The starting design is a 123-residue nanobody that lies along a helical surface of its target, a bacterial DUF3847 domain-containing protein.

Target sequence: MTIKNKKDLSSSIEQLEKAINQQETILKKFDNEQLDFEQIKKLENLLIQEREKAKQVQIKINRSVLQNNSENYKERKKRTRQLIQKGALLEKYLEAKHLTVDETEQLLQIFANMINKQKPDKYKKKV

Starting nanobody: DVQLVESGGGLVQPGGSLRLSCAASGFTFRLRSMGWFRQAPGKEREFIGAIGPSDSETFYAISEKGRFTISRDNSKNTLYLQMNSLRPEDTAVYYCAKESAIVSPLESLYKYWGQGTLVTVSS

A model of the two together, with the target as the first chain:
């Protein structure tokens, strides 16, 4: 999520949804009615006007959503890399390369409480 | 009744190219924004890009920039997705979707969706 106030983004999404509903009313006439040339001309001009009213809000929202999605992707990729590295360290120091995932879990369960209790404070959960 | 039918998916080798099509009917295609999304196995649906009523009004997800191109042919009521330099992580079901007249990455604003076409990138 961006550092922008969530309430400000939610309000902008409401404004955009309202503008979309107004455009949809116009568009449904094109879909559902037989329109003569003058009706088409009038409705297309109204549609252009409704698009322009919403354009800056739309652009702002679109940029914010894309930036948030790109950052979420980067964070997931970074986390996956870290998990792979931690797994490799586990196999190295526990001499566990020959173990299945289930066997590794069983081994860890045997010693997890002892390790967590005895490890130095600098490796314990922080506030 | 709105219909969107994707086609052109299949098996392709890494580094290859593929062009997807989306045949549209039941609405005034030239006045609507259209979008492409994809969903890899076990993952949430992901925005790829969108194109507005004007062919020059395009908006792409940052991760796909430079490899994918969206276009439309209003005379054929068809939306296209050209995919180049394909990678195994592009393996997914690809969907086209219809919006009003705005270009948007927000999935919730797309009311009509095609059935999807499977793209598999594997050696």
């Amino acid at each position: 999520m961006t550092i922008k106030n969530k309430k400000d983004l939610s309000s902008s999404i409401e404004q955009l949804e309202k503008a979309i509903n107004q455009q949809e009313t116009i568009l449904k006439k094109f879909d559902n009615e037989q329109l003569d040339f003058e009706q088409i001309k009038k409705l297309e001009n109204l549609l252009i006007q409704e698009r322009e009213k919403a354009k800056q809000v739309q652009i702002k929202i679109n940029r914010s959503v894309l930036q948030n999605n790109s950052e979420n992707y980067k964070e997931r990729k970074k986390r996956t890399r870290q998990l792979i590295q931690k797994g490799a360290l586990l196999e190295k120091y526990l001499e566990a390369k020959h173990l299945t995932v289930d066997e590794t879990e069983q081994l860890l369960q045997i010693f997890a409480n002892m390790i967590n209790k005895q490890k130095p404070d600098k490796y314990k959960k922080k506030v | 009744d709105v219909q969107l039918v994707e086609s052109g998916g299949g098996l392709v080798q890494p580094g290859g190219s593929l062009r997807l099509s989306c045949a549209a009917s039941g609405f005034t295609f030239r006045l609507r924004s259209m979008g492409w999304f994809r969903q890899a196995p076990g993952k949430e649906r992901e925005f790829i890009g969108a194109i507005g009523p004007s062919d020059s009004e395009t908006f792409y997800a940052i991760s796909e920039k430079g490899r994918f191109t969206i276009s439309r042919d209003n005379s054929k009521n068809t939306l296209y997705l050209q995919m180049n330099s394909l990678r195994p992580e592009d393996t997914a079901v690809y969907y086209c979707a219809k919006e009003s007249a705005i270009v948007s990455p927000l999935e919730s604003l797309y009311k009509y969706w095609g059935q999807g076409t499977l793209v598999t990138v594997s050696s």

Every structure and outcome here comes from computation rather than measurement. Residues are numbered sequentially along each chain, without an antibody scheme.

All three binding loops take part. In CDR1, Thr28 and Arg32 engage target Asp31, Arg30 pairs with target Glu44, and Leu31 rests against target Leu27 and Phe30. In CDR2, Pro53 and Glu57 meet target Arg51, while Phe59 covers target Asn62 and Leu66. CDR3 lays mostly hydrophobic side chains across target Leu16, Ile20, Ile61 and Val65. Each step makes substitutions in the running best, initially this nanobody.

Step 1. Does the p.Glu99Thr variant at least match the starting design?

Result: Yes, it is predicted to surpass it by far. In CDR3, Glu99 only grazes target Ile20, and threonine only grazes target Glu24. Elsewhere, binder Leu31 gains contact with target Leu47, and binder Ser100 hydrogen-bonds to target Gln23. Removing a negative charge near Glu24 may help the loop settle. This variant becomes the running best.

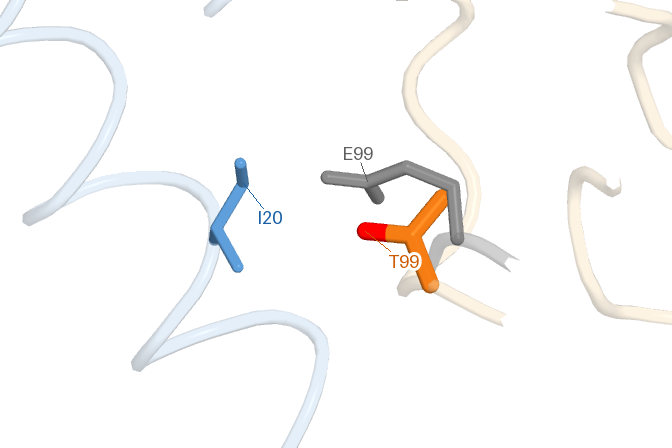
The p.Glu99Thr substitution beside target Ile20, with the old side chain gray, the new one orange and the target blue. Only one of the repeated predictions is pictured each time, with dashes for its possible hydrogen bonds; only those that persist from model to model count as bonds in the text.

Step 2. Gain, loss or no change from p.Pro105Leu?

Result: A predicted loss. Leucine keeps this CDR3 proline's contacts with target Asn62 and Val65 and adds Leu66, but binder Pro53 and Glu57 let go of target Arg51. Proline's ring restrains the backbone, which may matter more than extra reach. Pro105 stays.

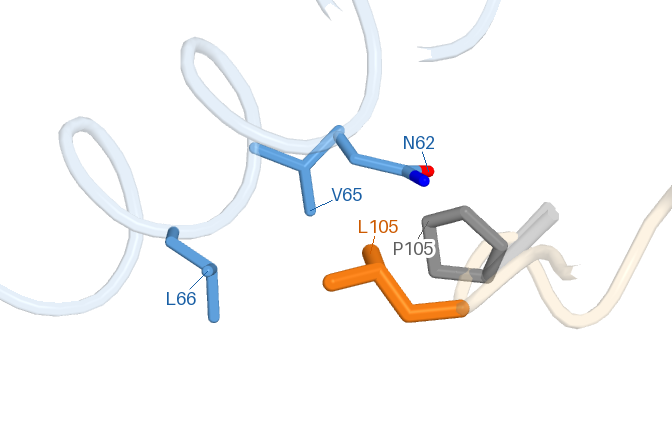
The p.Pro105Leu substitution with target Asn62, Val65 and Leu66.

Step 3. After p.Arg32Tyr, how well does this nanobody bind?

Result: About as well as before, by prediction. In CDR1, Arg32 forms salt bridges with target Glu24 and Asp31 and leans on Leu27. Tyrosine gives up the charge but lies against Leu27 and Asp31, hydrogen-bonding to the latter. The trade appears even, and the running best keeps arginine.

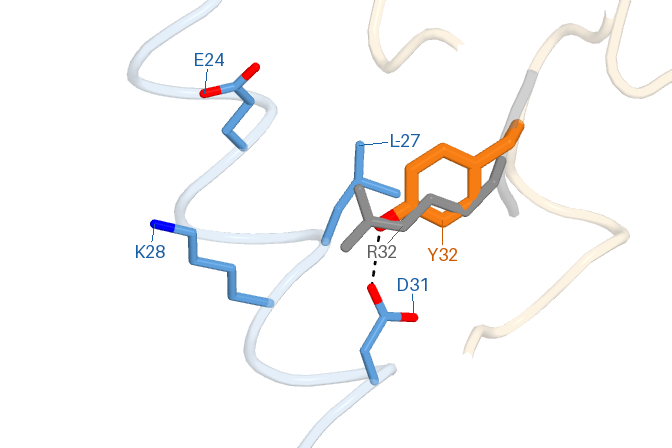
The p.Arg32Tyr substitution with target Glu24, Leu27, Lys28 and Asp31.

Step 4. Taken together, do p.Arg32Ser, p.Pro53Leu and p.Val103Ile give a better, worse or equivalent binder?

Result: A far worse predicted binder, which cannot be reliably placed on the target. Serine cannot reproduce Arg32's salt bridges, leucine replaces the CDR2 proline against target Arg51, and isoleucine adds bulk where the CDR3 backbone bonds to target Gln58 and Asn62. Any of these could contribute, and none is kept.

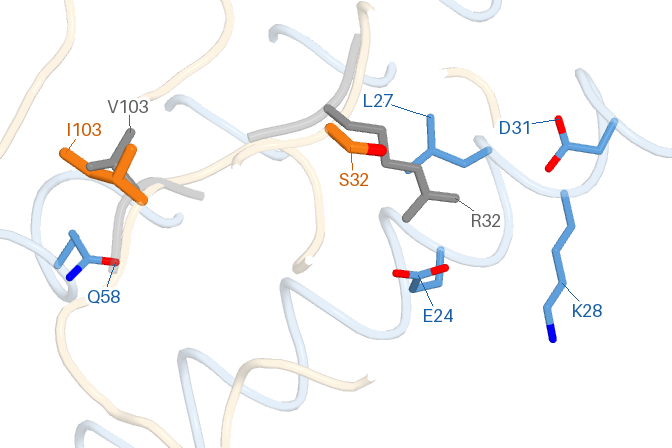
The p.Arg32Ser and p.Val103Ile substitutions with target Glu24, Leu27, Asp31 and Gln58.

Step 5. With the running best as the bar, does p.Glu57Asn reach it?

Result: Yes, it is predicted to roughly match it. The CDR2 salt bridge to target Arg51 disappears, and asparagine finds no lasting partner. However, the backbones of binder Leu31 and Ser100 now hydrogen-bond to Arg51, which may compensate. The running best is unchanged.

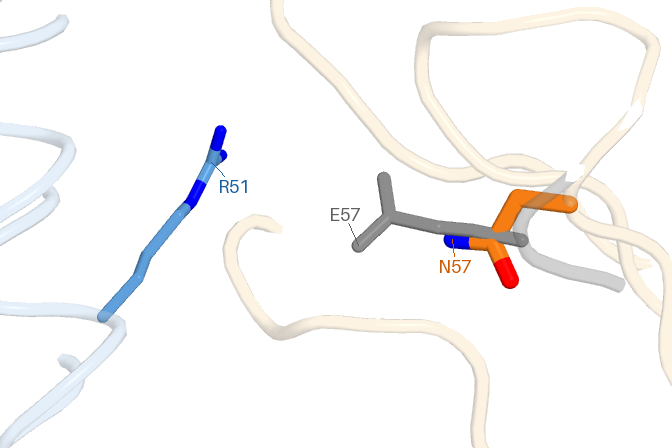
The p.Glu57Asn substitution with target Arg51.

Step 6. Gain, loss or no change from combining p.Leu31Met, p.Pro53Asp and p.Glu57Gln?

Result: A large predicted loss. In CDR1, methionine still touches target Leu27 and Phe30 but misses Leu47. In CDR2, Asp53 takes over the salt bridge to target Arg51, while Gln57 sits idle. Binder Arg30 also loses its pairing with target Glu44. The new salt bridge does not rescue the set, which is dropped with no single cause identifiable.

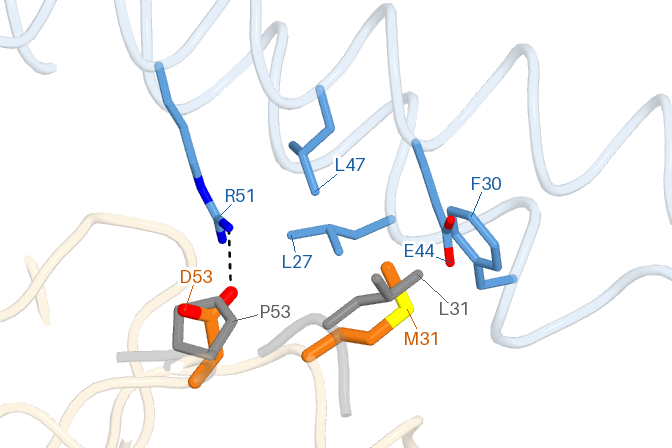
The p.Leu31Met and p.Pro53Asp substitutions with target Leu27, Phe30, Glu44, Leu47 and Arg51.

Step 7. How well does the nanobody bind after p.Pro105Tyr?

Result: Much less well, according to the prediction. Proline sits snugly against target Asn62 and Val65, whereas tyrosine merely brushes them, along with Gln58 and Ile61. Binder Phe59 also comes away from target Asn62 and Leu66. As with leucine, a larger residue lacking proline's backbone restraint seems to fit poorly, so Pro105 remains.

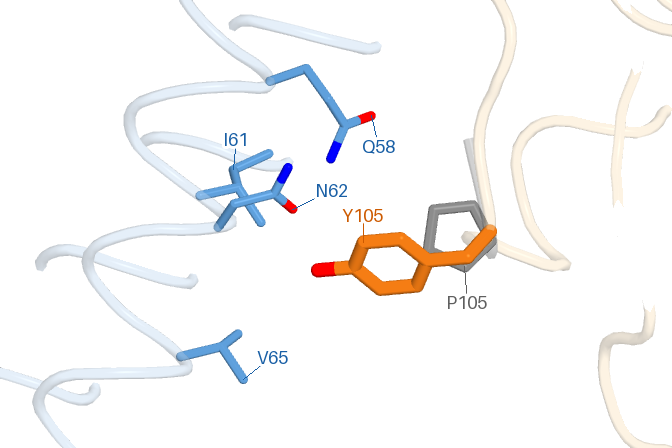
The p.Pro105Tyr substitution with target Gln58, Ile61, Asn62 and Val65.

Step 8. Consider p.Phe59Asn, p.Thr99Phe and p.Val103Asn together: better, worse or equivalent?

Result: Far worse in the prediction, with no trustworthy arrangement of the complex. CDR2 loses the ring that covers target Asn62 and Leu66, while CDR3 takes on a bulky ring near target Glu24 and a polar replacement for Val103. Lost packing and crowding are both plausible, but cannot be separated. The set is discarded.

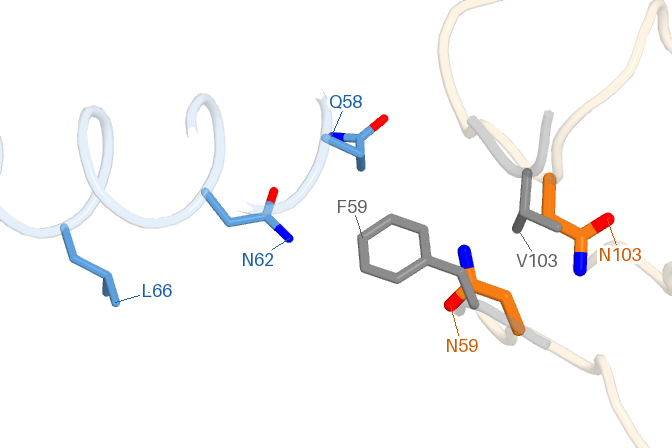
The p.Val103Asn and p.Phe59Asn substitutions with target Gln58, Asn62 and Leu66.

Step 9. Does a variant with p.Arg32Tyr, p.Thr99Ser and p.Ser100Ala measure up to the running best?

Result: No, it is predicted to fall far short, and its position on the target is uncertain. Alanine lacks the hydroxyl that binder Ser100 offers target Gln23, and serine trims a methyl group from Thr99. Since p.Arg32Tyr alone is about neutral, suspicion falls on the CDR3 pair or its interplay with the tyrosine. Nothing carries forward.

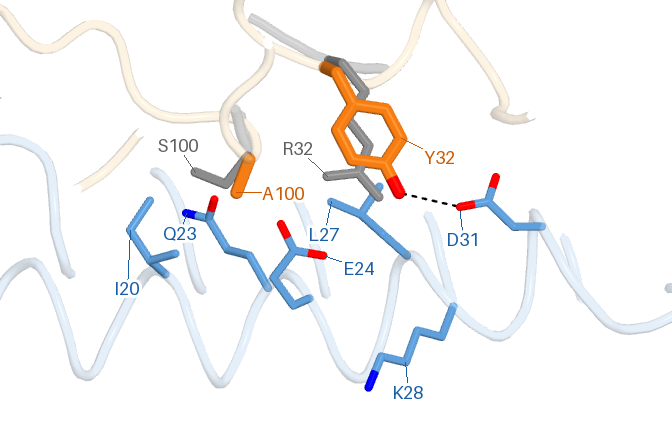
The p.Arg32Tyr and p.Ser100Ala substitutions with target Gln23, Glu24, Leu27 and Asp31.

Step 10. Is p.Ala101Ile a gain, a loss or no change?

Result: A large computed loss. This CDR3 alanine touches target Arg51, and its backbone hydrogen-bonds to both Gln23 and Arg51. Isoleucine spreads across target Gln23, Leu27, Leu47 and Arg51 but forfeits the backbone bond to Arg51, while binder Leu31 and Pro53 lose contacts nearby. Its bulk may wedge the surfaces apart. Alanine stays.

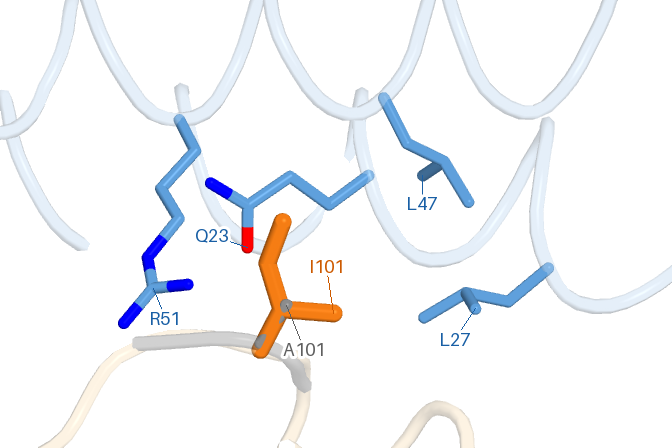
The p.Ala101Ile substitution with target Gln23, Leu27, Leu47 and Arg51.

Step 11. With p.Phe59Gln in place, how well does the nanobody bind?

Result: It is expected to bind less well. The CDR2 phenylalanine lies over target Asn62 and Leu66, while glutamine holds on to nothing consistently. Binder Ile62, in the framework, also loses Leu66. A flexible polar side chain seems a poor cover for that leucine, so Phe59 is retained.

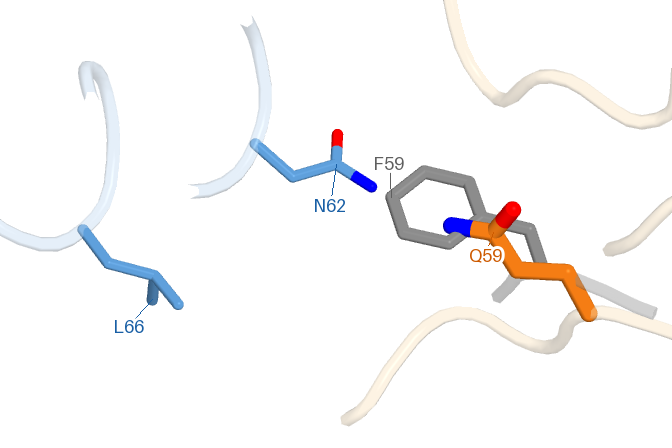
The p.Phe59Gln substitution with target Asn62 and Leu66.

Step 12. Is the binder better, worse or equivalent with p.Arg30Ala, p.Phe59Tyr and p.Ser108Tyr?

Result: Far worse as modelled, with no dependable binding geometry. Alanine removes the CDR1 charge that pairs with target Glu44, Tyr59 adds a hydroxyl to the ring beside target Leu66, and Tyr108 enlarges a CDR3 residue that has no stable target contact. Their individual effects are unknown, and all are dropped.

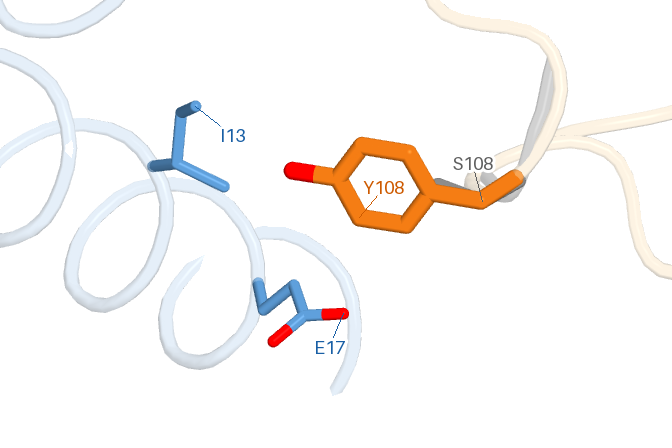
The p.Ser108Tyr substitution with target Ile13 and Glu17.

Step 13. Does combining p.Thr28Ile, p.Leu31Phe and p.Ile102Ala clear the bar set by the running best?

Result: No, it is predicted to miss by a wide margin, and no clear docking emerges. Isoleucine lacks Thr28's hydroxyl for target Asp31, and phenylalanine may crowd Leu31's spot among target Leu27, Phe30 and Leu47. Alanine removes most of a CDR3 side chain that reaches target Leu16, Ile20, Gln23 and Gln58. The blame cannot be divided, and the running best stands.

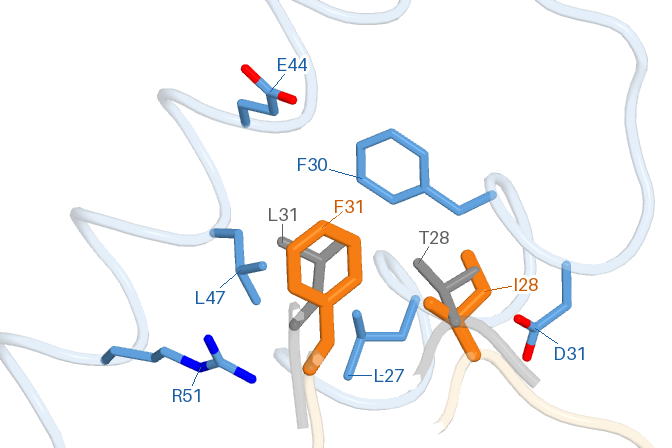
The p.Leu31Phe and p.Thr28Ile substitutions with target Leu27, Phe30, Asp31 and Leu47.

Step 14. Gain, loss or no change from p.Thr28His?

Result: A large predicted loss. In CDR1, threonine hydrogen-bonds to target Asp31 through both side chain and backbone. Histidine keeps the backbone bond, bonds to the target backbone at Phe30 and Glu33, and touches Phe30, Asp31 and Leu35. Binder Val103 loses its backbone bond to target Asn62. The lost bonds may matter, but the contacts do not readily explain so large a drop. Thr28 stays.

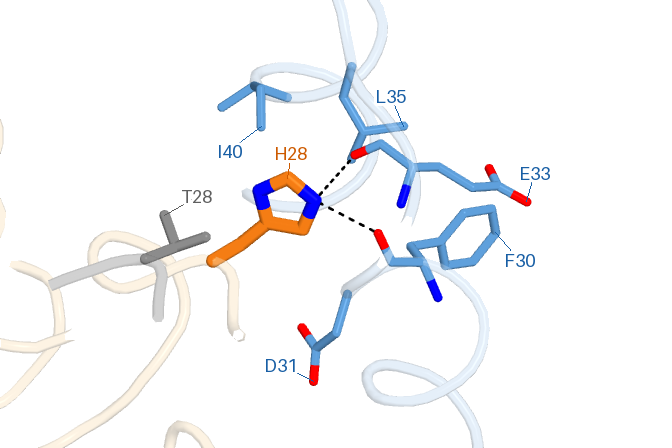
The p.Thr28His substitution with target Phe30, Asp31, Glu33 and Leu35.

Step 15. After p.Leu109Arg, how well does this nanobody bind?

Result: It is predicted to bind much less well. The CDR3 leucine rests on target Leu16 and Ile20. Arginine keeps Ile20 and forms a salt bridge with target Glu17 but leaves Leu16, and binder Val103 loses its backbone bond to target Gln58. A long, charged side chain may be unwelcome beside this hydrophobic patch. The substitution is dropped.

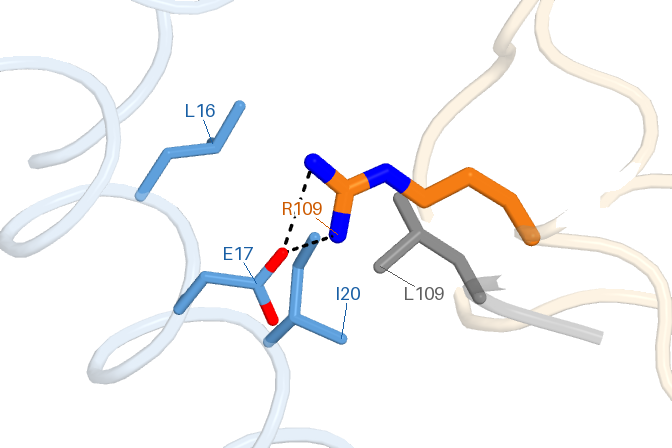
The p.Leu109Arg substitution with target Leu16, Glu17 and Ile20.

Step 16. Consider p.Arg32Tyr, p.Val103Leu and p.Leu109Thr together: better, worse or equivalent?

Result: A better predicted binder, and the new running best. Binder Tyr32 again lies against target Leu27 and hydrogen-bonds to Asp31. In CDR3, Leu103 keeps the backbone bond to target Asn62 but not Gln58, and Thr109 touches target Ile20 but not Leu16. Target Arg51 trades binder Pro53 and Glu57 for the backbones of binder Leu31 and Ser100. That shift also occurs with p.Arg32Tyr alone, which is about neutral, so the gain probably involves the CDR3 changes, though the contacts do not show how.

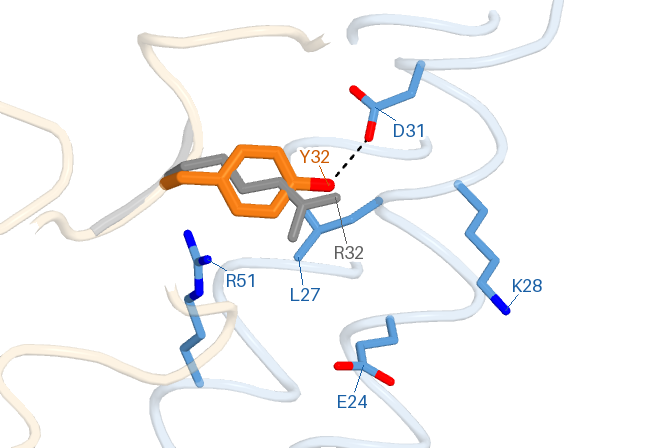
The p.Arg32Tyr substitution with target Glu24, Leu27, Asp31 and Arg51.

The overall best design carries p.Arg32Tyr, p.Glu99Thr, p.Val103Leu and p.Leu109Thr. It is predicted to be far better than the start, with moderate confidence in its modelled interface.

Final nanobody: DVQLVESGGGLVQPGGSLRLSCAASGFTFRLYSMGWFRQAPGKEREFIGAIGPSDSETFYAISEKGRFTISRDNSKNTLYLQMNSLRPEDTAVYYCAKTSAILSPLESTYKYWGQGTLVTVSS

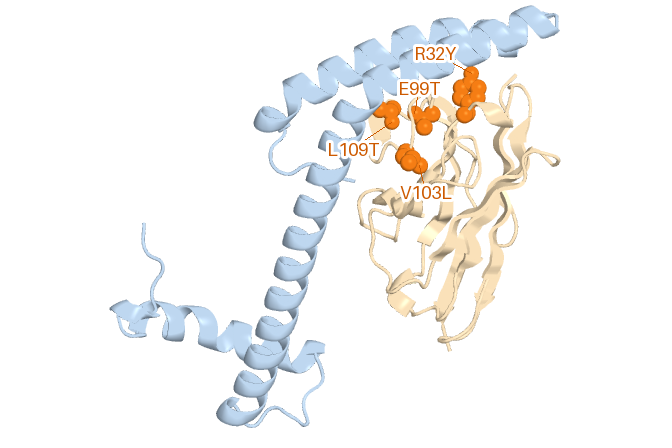
The whole final complex, with the target pale blue, the binder pale orange and the side chains that differ from the start as orange spheres.

So what does this target want? In CDR1, the predictions favor threonine at position 28 for target Asp31, and either arginine or tyrosine at 32 to span target Leu27 and Asp31. The best design also keeps Arg30 opposite target Glu44 and Leu31 against target Leu27 and Phe30, though neither is tested alone. In CDR2, they favor phenylalanine at 59 over target Asn62 and Leu66, while binder Glu57's salt bridge looks dispensable.

In CDR3, the predictions favor neutral threonine over glutamate at 99, a small alanine at 101 and proline at 105, with backbone bonds from 100 and 103 reaching target Arg51 and Asn62. Position 109 suits an uncharged side chain against target Ile20. They argue against extra bulk at binder positions 28, 101 and 105, glutamine at 59 and arginine at 109. Even when a larger side chain touches more of this target, the predicted binding can be worse.